The target is subunit F of a V-type ATP synthase from an unclassified Candidatus Bathyarchaeota archaeon: MLKAYVIGNKDLVLSFKLIGIPGLSVSNKEEALIALNRIIETKEAEMIFISEDLSTLIENELDAVRLKNTGFLIVEVPGRSEVKGELPSVQKLIQKILKVRV

The starting design is a 77-residue minibinder: MDELFEEFSKSLEEDPKPSGAHAYILYFMFYRIGGKEYLEKALKLYEKVYEKANEEDKKFIAKEIKNIKRLIKFLDQ

Co-folded model of the target and the binder:
């Protein structure tokens, strides 16, 4: 199983924690860079999920990591709390996921 | 978990407008199941939905397609 880590706001980090992915809640560019650099230096994860809003703030640094391609995969994800127009069927799927993990 | 993927697929076939919630569900299935098979099935589903989407939705779907392809390729290494 790939080692994964999430960088995002509190809600995103909680959502990923519920499915077994650890993370660090950050709120600005500098905190996001510190978290990213730590993961790269320690190699504690091979897959890094990062929220789209934060990835926009540190786009150049993410591009540098991608160019090096040193065994890290960066996946830009939308925030869970930013889900719009969700149907009852989608909400039900989320509840099934949370029930399985809880 | 095949039931979860079937419901996921049905949701997108009934309303081909994937959301952040759909992405979260997909990453759950990938991370918990660990099967490349579900990523490949999801890729085909998202490509189908992409063809039907409006321009704004296409931008979101294209990002998710890139993410799925990256995950598949990373697993092959």
């Amino acid at each position: 199983m790939l080692k994964a880590y999430v960088i995002g706001n509190k809600d995103l980090v909680l959502s990923f924690k519920l499915i077994g992915i650890p993370g660090l809640s950050v709120s600005n560019k500098e905190e996001a860079l510190i978290a990213l650099n730590r993961i790269i230096e320690t190699k504690e994860a091979e897959m890094i999920f990062i929220s789209e809003d934060l990835s926009t703030l540190i786009e150049n640094e993410l591009d540098a990591v991608r160019l090096k391609n040193t065994g890290f995969l960066i996946v830009e994800v939308p925030g869970r709390s930013e889900v719009k127009g969700e149907l009852p069927s989608v909400q039900k799927l989320i509840q099934k996921i949370l029930k399985v993990r809880v | 978990m095949d039931e979860l993927f079937e419901e996921f697929s049905k949701s997108l076939e009934e309303d081909p407008k994937p959301s952040g919630a759909h992405a979260y569900i997909l990453y759950f299935m990938f991370y918990r199941i660990g099967g490349k098979e579900y990523l490949e099935k999801a890729l085909k589903l998202y490509e189908k939905v992409y063809e039907k989407a409006n321009e704004e939705d296409k931008k979101f779907i294209a990002k998710e397609i890139k993410n799925i392809k990256r995950l598949i390729k990373f697993l092959d290494q």

The site is largely hydrophobic. Target strands supply Ala4, Met47, Phe49, Leu73 and Val75, helices add Phe16, Ile19, Val90, Leu93, Ile94 and Ile97, and loops contribute Leu2, Ile21 and Pro78. The binder lays helix 2 across this surface, flanked by helices 1 and 4.

All structures and outcomes here come from computation, and none from experiment. Each variant is built on, and compared with, the best design so far, the incumbent.

## Position 70

What does R70Q do in binder helix 4? Computed binding goes up. Arg70 sits near the target's Arg66, whereas Gln70 only grazes target Leu73 and Ile74, so the gain probably comes from relieving repulsion between positive charges. Binder Phe74 also picks up target Phe72. This variant becomes the incumbent.

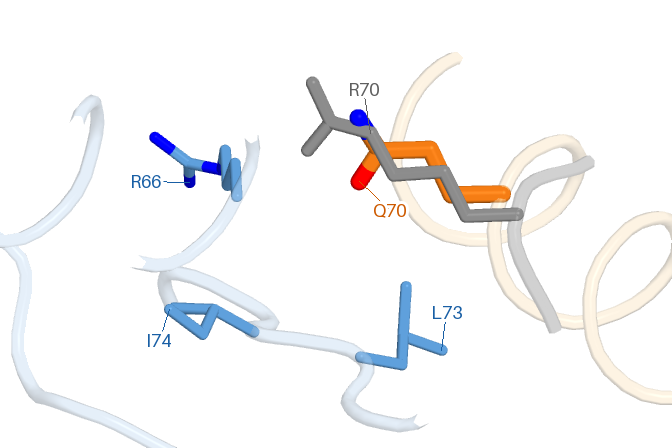
R70Q beside target Arg66, Leu73 and Ile74, with the old side chain gray, the new one orange and target residues blue. Only one of the repeated predictions is pictured each time, with dashes for its possible hydrogen bonds; the text follows the consensus of the predictions, so the two can differ.

## Position 60

How does F60Y, also in helix 4, fare? It ranks worse. Phe60 rests on target Pro78, but Tyr60 finds no lasting partner, and binder Glu7 loses its salt bridge to target Lys96. The added hydroxyl may be awkward in this nonpolar contact. Phe60 stays.

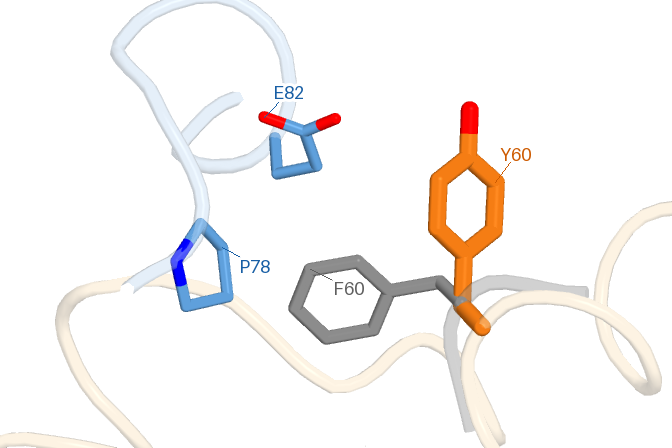
F60Y with target Pro78 and Glu82.

## Position 31

What follows from Y31R in helix 2? The modelled interface deteriorates sharply, and no reliable binding pose emerges. In the incumbent, Tyr31 lies against target Ala4 and Ile21 and hydrogen-bonds to the backbone of Leu2. Arginine presumably brings a charge where a flat, mostly nonpolar ring fits.

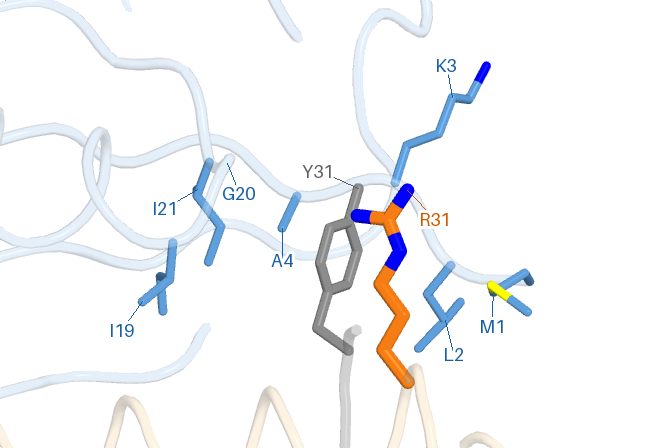
Y31R among target Leu2, Ala4 and Ile21.

## Position 74

And F74H, near the end of helix 4? Computed binding falls steeply, leaving the binder's placement uncertain. Phe74 covers target Leu2, Glu46, Gly71, Phe72 and Leu73. Histidine is aromatic too, but smaller and more polar, and probably covers this patch poorly.

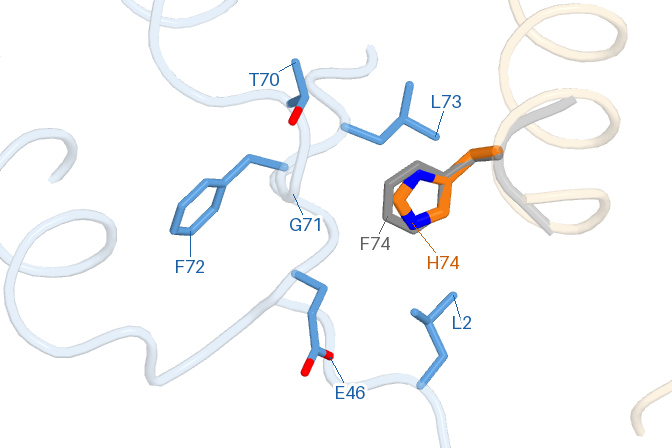
F74H laid onto the incumbent's pose, near target Leu2, Glu46, Phe72 and Leu73.

## Position 28

What is the effect of F28R in helix 2? It is expected to reduce affinity greatly, and the complex cannot be modelled with confidence. Phe28 nestles against target Ile19, Ile97 and Val100. Burying a charge among such aliphatic side chains is costly, which likely explains the result.

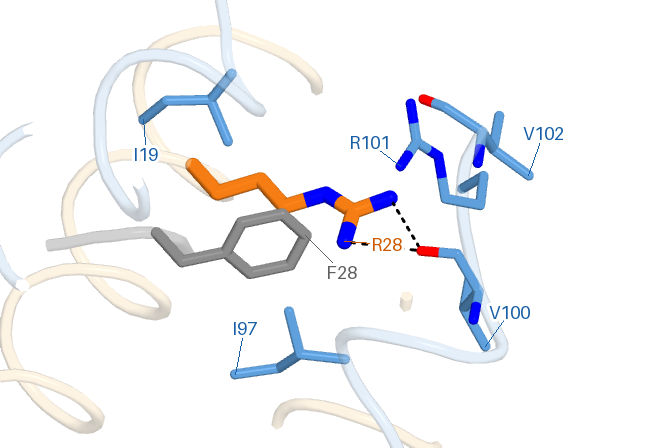
F28R with target Ile19, Ile97, Val100 and Arg101.

## Positions 7, 27 and 75

What happens with E7R, Y27F and L75V together, in helices 1, 2 and 4? The variant ranks far worse, with no dependable pose. Glu7 pairs with target Lys96, which an arginine might repel. Tyr27 lies against target Phe16, Phe49 and Val77, while Leu75 just brushes target Leu2. The charge reversal is a plausible culprit, but the three effects cannot be separated.

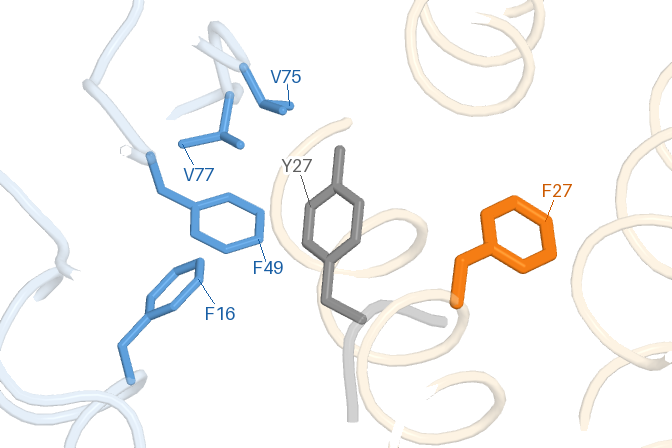
Y27F laid onto the incumbent's pose, with target Phe16, Phe49, Val75 and Val77.

## Positions 8, 60 and 75

How about F8T in helix 1 with F60Y and L75V? Computed binding drops heavily, and the docking is again uncertain. Phe8 and Leu75 hardly reach target Leu93 and Leu2, respectively, while Phe60 meets Pro78. F60Y alone does less harm, so shrinking the other side chains seems to add damage, perhaps within the binder's own fold.

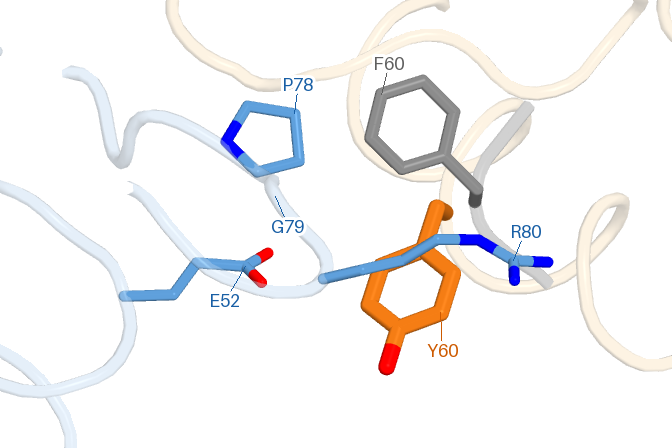
F60Y with target Glu52, Pro78 and Arg80.

## Position 23

What does A23V bring to helix 2? The modelled interface improves. Ala23 scarcely reaches target Pro78, while Val23 packs against Phe49, plausibly filling spare hydrophobic space. The binder shifts: its Gly20 forms a backbone hydrogen bond with target Pro78, and its Leu4 and Tyr27 gain target Ile97 and Met47, respectively. Some contacts go, including the Glu7 salt bridge. This is the new incumbent.

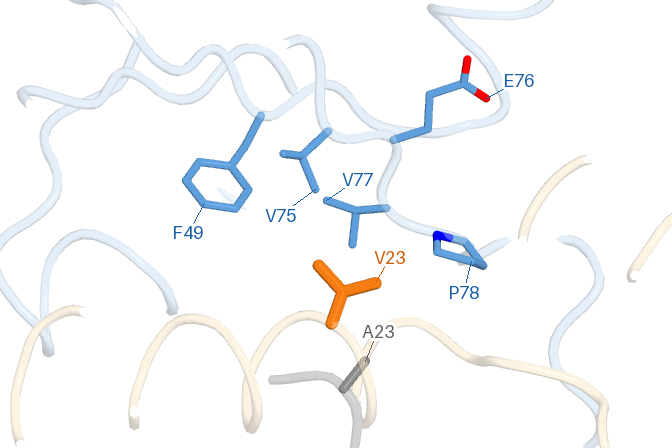
A23V beside target Phe49, Val77 and Pro78.

## Position 31 again

What comes of Y31F? Computed binding is essentially unchanged. Phe31 gives up the tyrosine's contacts with target Met1 and Leu2, including the hydrogen bond, but keeps Ala4, Ile21, Met47 and Phe49. Binder Phe30 now reaches target Leu2. The ring appears to matter more than the hydroxyl. The incumbent keeps Tyr31.

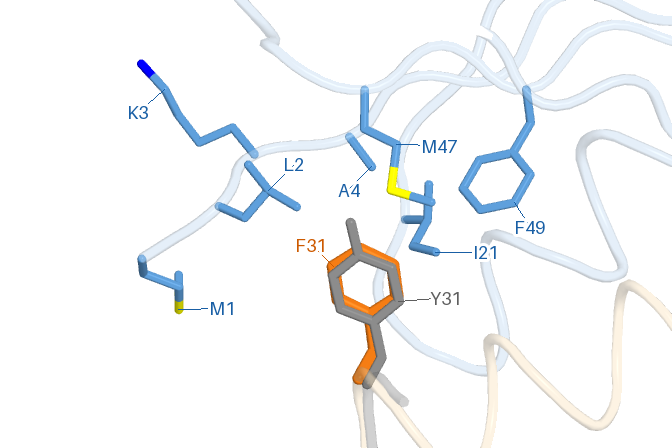
Y31F among target Leu2, Ala4, Ile21, Met47 and Phe49.

## Positions 11, 19 and 60

What if S11L in helix 1 joins S19V in the following loop and F60D? The variant ranks much worse and docks differently. Ser11 only skims target Glu86 and Leu87, whereas Leu11 meets Ser89 and Val90. Val19 lacks the serine's light touch on target Pro78 and Leu87, and Asp60 loses the ring's packing on Glu76 and Pro78. That lost packing may matter, though no mutation can be singled out.

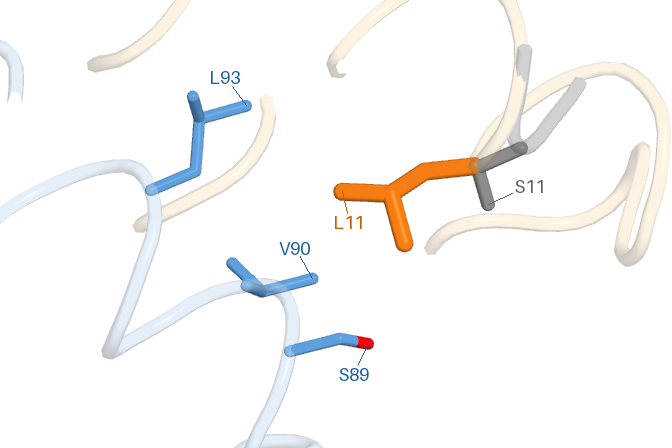
S11L with the old binder laid onto the new pose, near target Ser89, Val90 and Leu93.

## Leucine at 31

How does Y31L compare? It is expected to reduce affinity. Of the tyrosine's target partners, leucine retains only Ile21, although binder Phe30 gains Leu2. Given the phenylalanine and arginine results, this pocket seems to need an aromatic ring's reach as well as nonpolar character. Tyr31 remains.

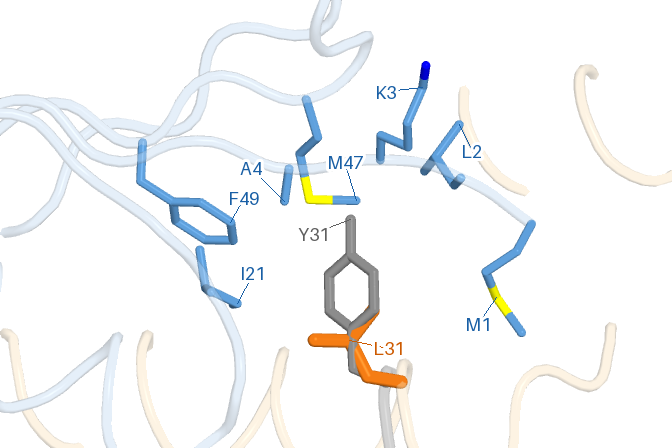
Y31L among target Ala4, Ile21, Met47 and Phe49.

## Positions 20, 24 and 31

What do G20F, Y24L and Y31F do together in helix 2? Computed binding goes up, and this variant takes over as incumbent. The pose shifts, and Phe20 trades glycine's backbone hydrogen bond for packing against target Leu12, Ser15, Phe16, Pro78 and Arg80. Leu24 keeps target Ser15, Phe16 and Ile19, but loses Ile94 and the hydrogen bond to Ser15's backbone. Phe31 occupies the familiar pocket.

Elsewhere, binder Glu7 regains its salt bridge and His22 meets target Val90, while binder Lys63 loses a salt bridge to target Glu76. Since Y31F alone is neutral, the benefit probably involves position 20, position 24 or both, but neither is tested alone.

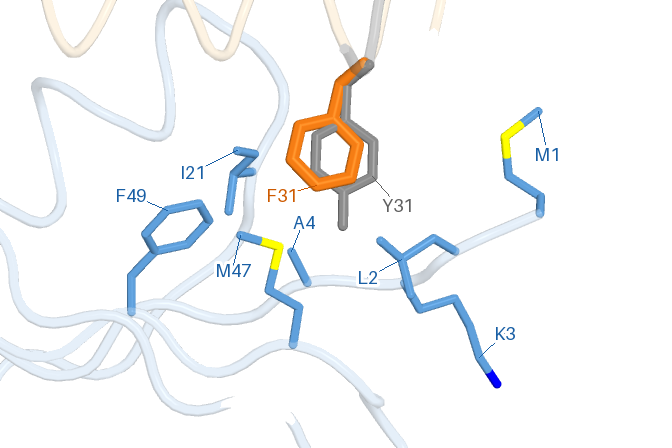
Y31F with target Leu2, Ala4, Ile21, Met47 and Phe49.

## Positions 23, 32 and 46

What about V23L and R32K in helix 2 with Y46L in helix 3? The modelled interface deteriorates. Val23 now rests on target Pro78, and leucine moves that contact to Val77. Lys32 lacks the arginine's faint contact with target Ile19 and Gly20, and neither residue at 46 engages the target steadily. Binder Phe20 and Ile25 lose target Arg80 and Ile94, respectively. This variant alone cannot assign the cause.

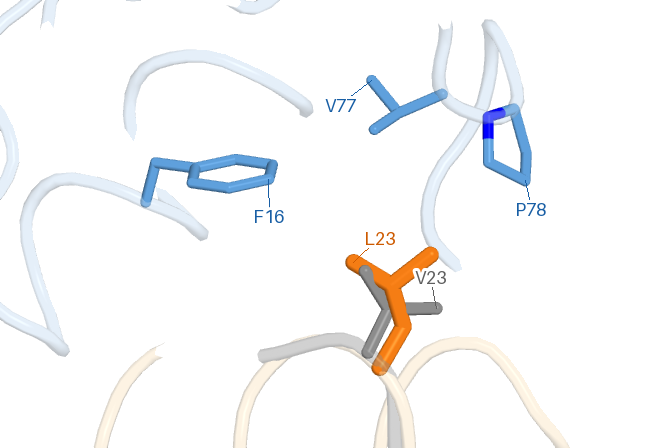
V23L near target Phe16, Val77 and Pro78.

## Position 11

Where does S11V leave the design? It ranks far worse. Ser11 lightly touches target Ser89 and Val90, while Val11 packs against Ser89 and Leu93, and binder Asp15 and Phe20 gain contacts too. The contacts do not explain the loss. Crowding is possible, and would also fit the earlier variant containing Leu11.

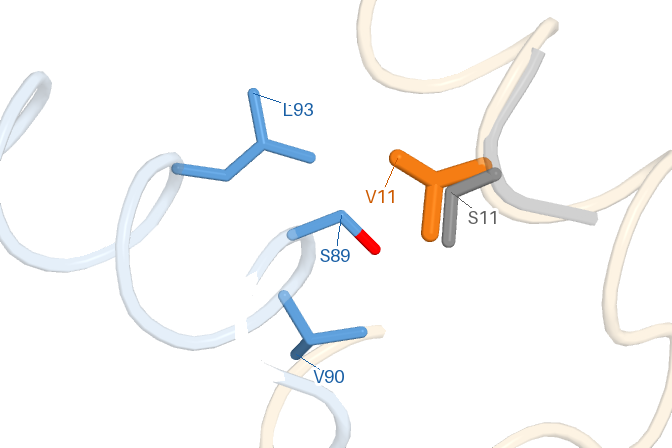
S11V beside target Ser89, Val90 and Leu93.

## Position 14

What results from E14G in helix 1? Computed binding goes down. Neither residue has a steady target partner, yet binder Ile25 loses target Ile94. Glycine tends to loosen helices, so the effect may be indirect.

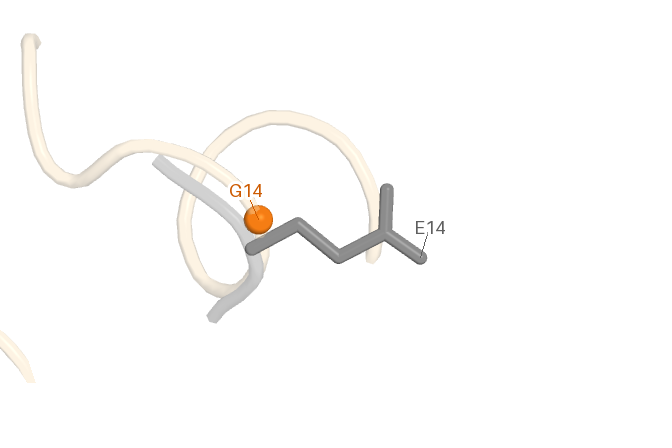
E14G, with no target residue close enough to draw.

## Position 64

And E64I in helix 4? This mutation is expected to reduce affinity. Neither side chain holds a target contact, but binder Glu7, Val23 and Phe74 slip off target Leu93, Pro78 and Leu2, respectively. Why these distant contacts loosen is unclear.

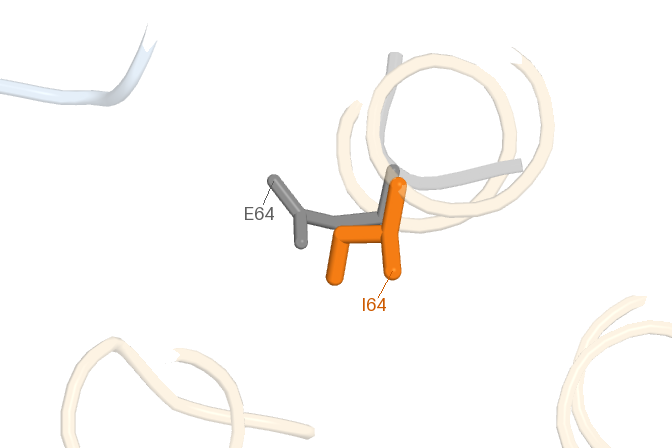
E64I, with no target residue near enough to show.

## Position 22

What does H22A do in helix 2? Computed binding plunges, and no trustworthy pose remains. His22 lies against target Val90, which alanine is probably too short to reach. So large an effect suggests that the histidine may also support the binder's local structure.

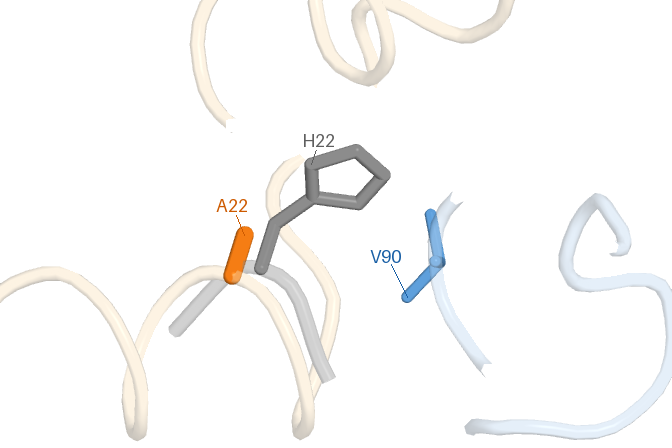
H22A beside target Val90.

## Position 17

How does K17P, in the loop before helix 2, turn out? It ranks worse. Neither residue engages the target steadily. Binder Lys63 gains packing on target Glu52, but binder Ala21 and His22 lose target Ile94 and Val90, respectively. Proline may constrain the loop and displace the start of the helix.

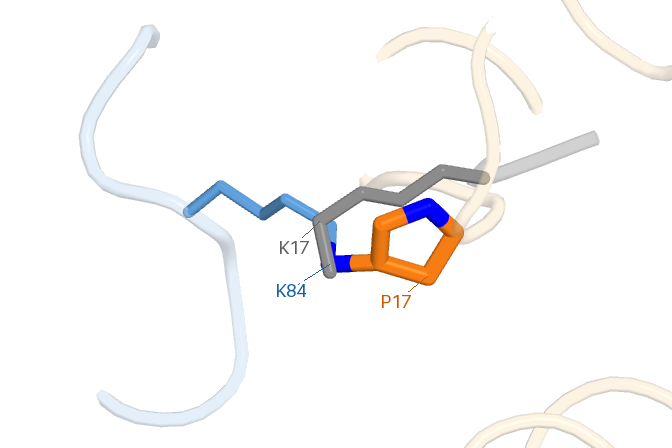
K17P near target Lys84.

## Position 23 again

What does V23L do on its own? The modelled interface deteriorates. Leucine again exchanges target Pro78 for Val77, while binder Asp15 gains target Leu87. This mutation could therefore account for the earlier loss with R32K and Y46L. The space seems to suit valine, with alanine too small and leucine too long.

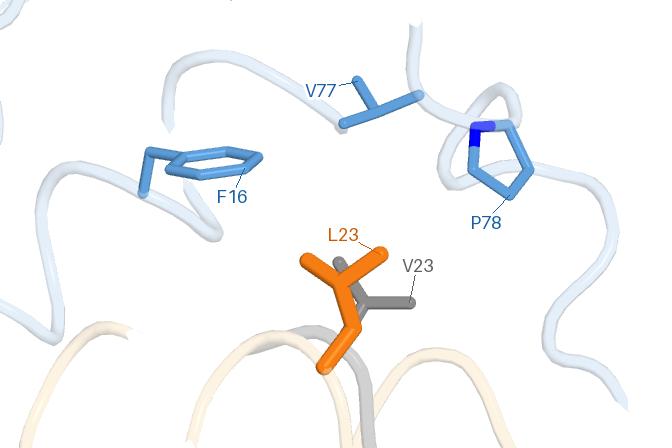
V23L with target Phe16, Val77 and Pro78.

## What the target asks for

The best design carries G20F, A23V, Y24L, Y31F and R70Q. It ranks far better than the start, with a confidently predicted interface: MDELFEEFSKSLEEDPKPSFAHVLILYFMFFRIGGKEYLEKALKLYEKVYEKANEEDKKFIAKEIKNIKQLIKFLDQ

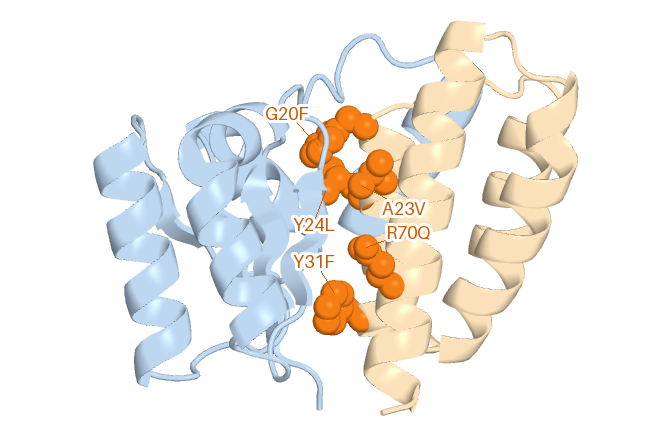
The final complex, with the target pale blue, the binder pale orange and side chains that differ from the start as orange spheres.

The predictions favor a hydrophobic face on binder helix 2. They call for an aromatic ring at 31 against target Ala4, Ile21, Met47 and Phe49, phenylalanine at 28 against Ile19 and Ile97, compact valine at 23 by Pro78, and histidine rather than alanine at 22 by Val90. Phe20 and Leu24, favored only as part of a combination, cover the surface around target Ser15 and Phe16.

On helix 4, the predictions favor Phe60 over target Pro78, Phe74 over Leu2 and Leu73, and neutral glutamine at 70. The best model also retains salt bridges from binder Glu7 and Lys63 to target Lys96 and Glu52, though neither is tested separately.

They disfavor arginine at binder 28, 31 or 70, more polar rings at 60 or 74, and larger hydrophobic residues in place of Ser11. Even positions without steady target contacts need care, since glycine at 14, proline at 17 and isoleucine at 64 each lower computed binding.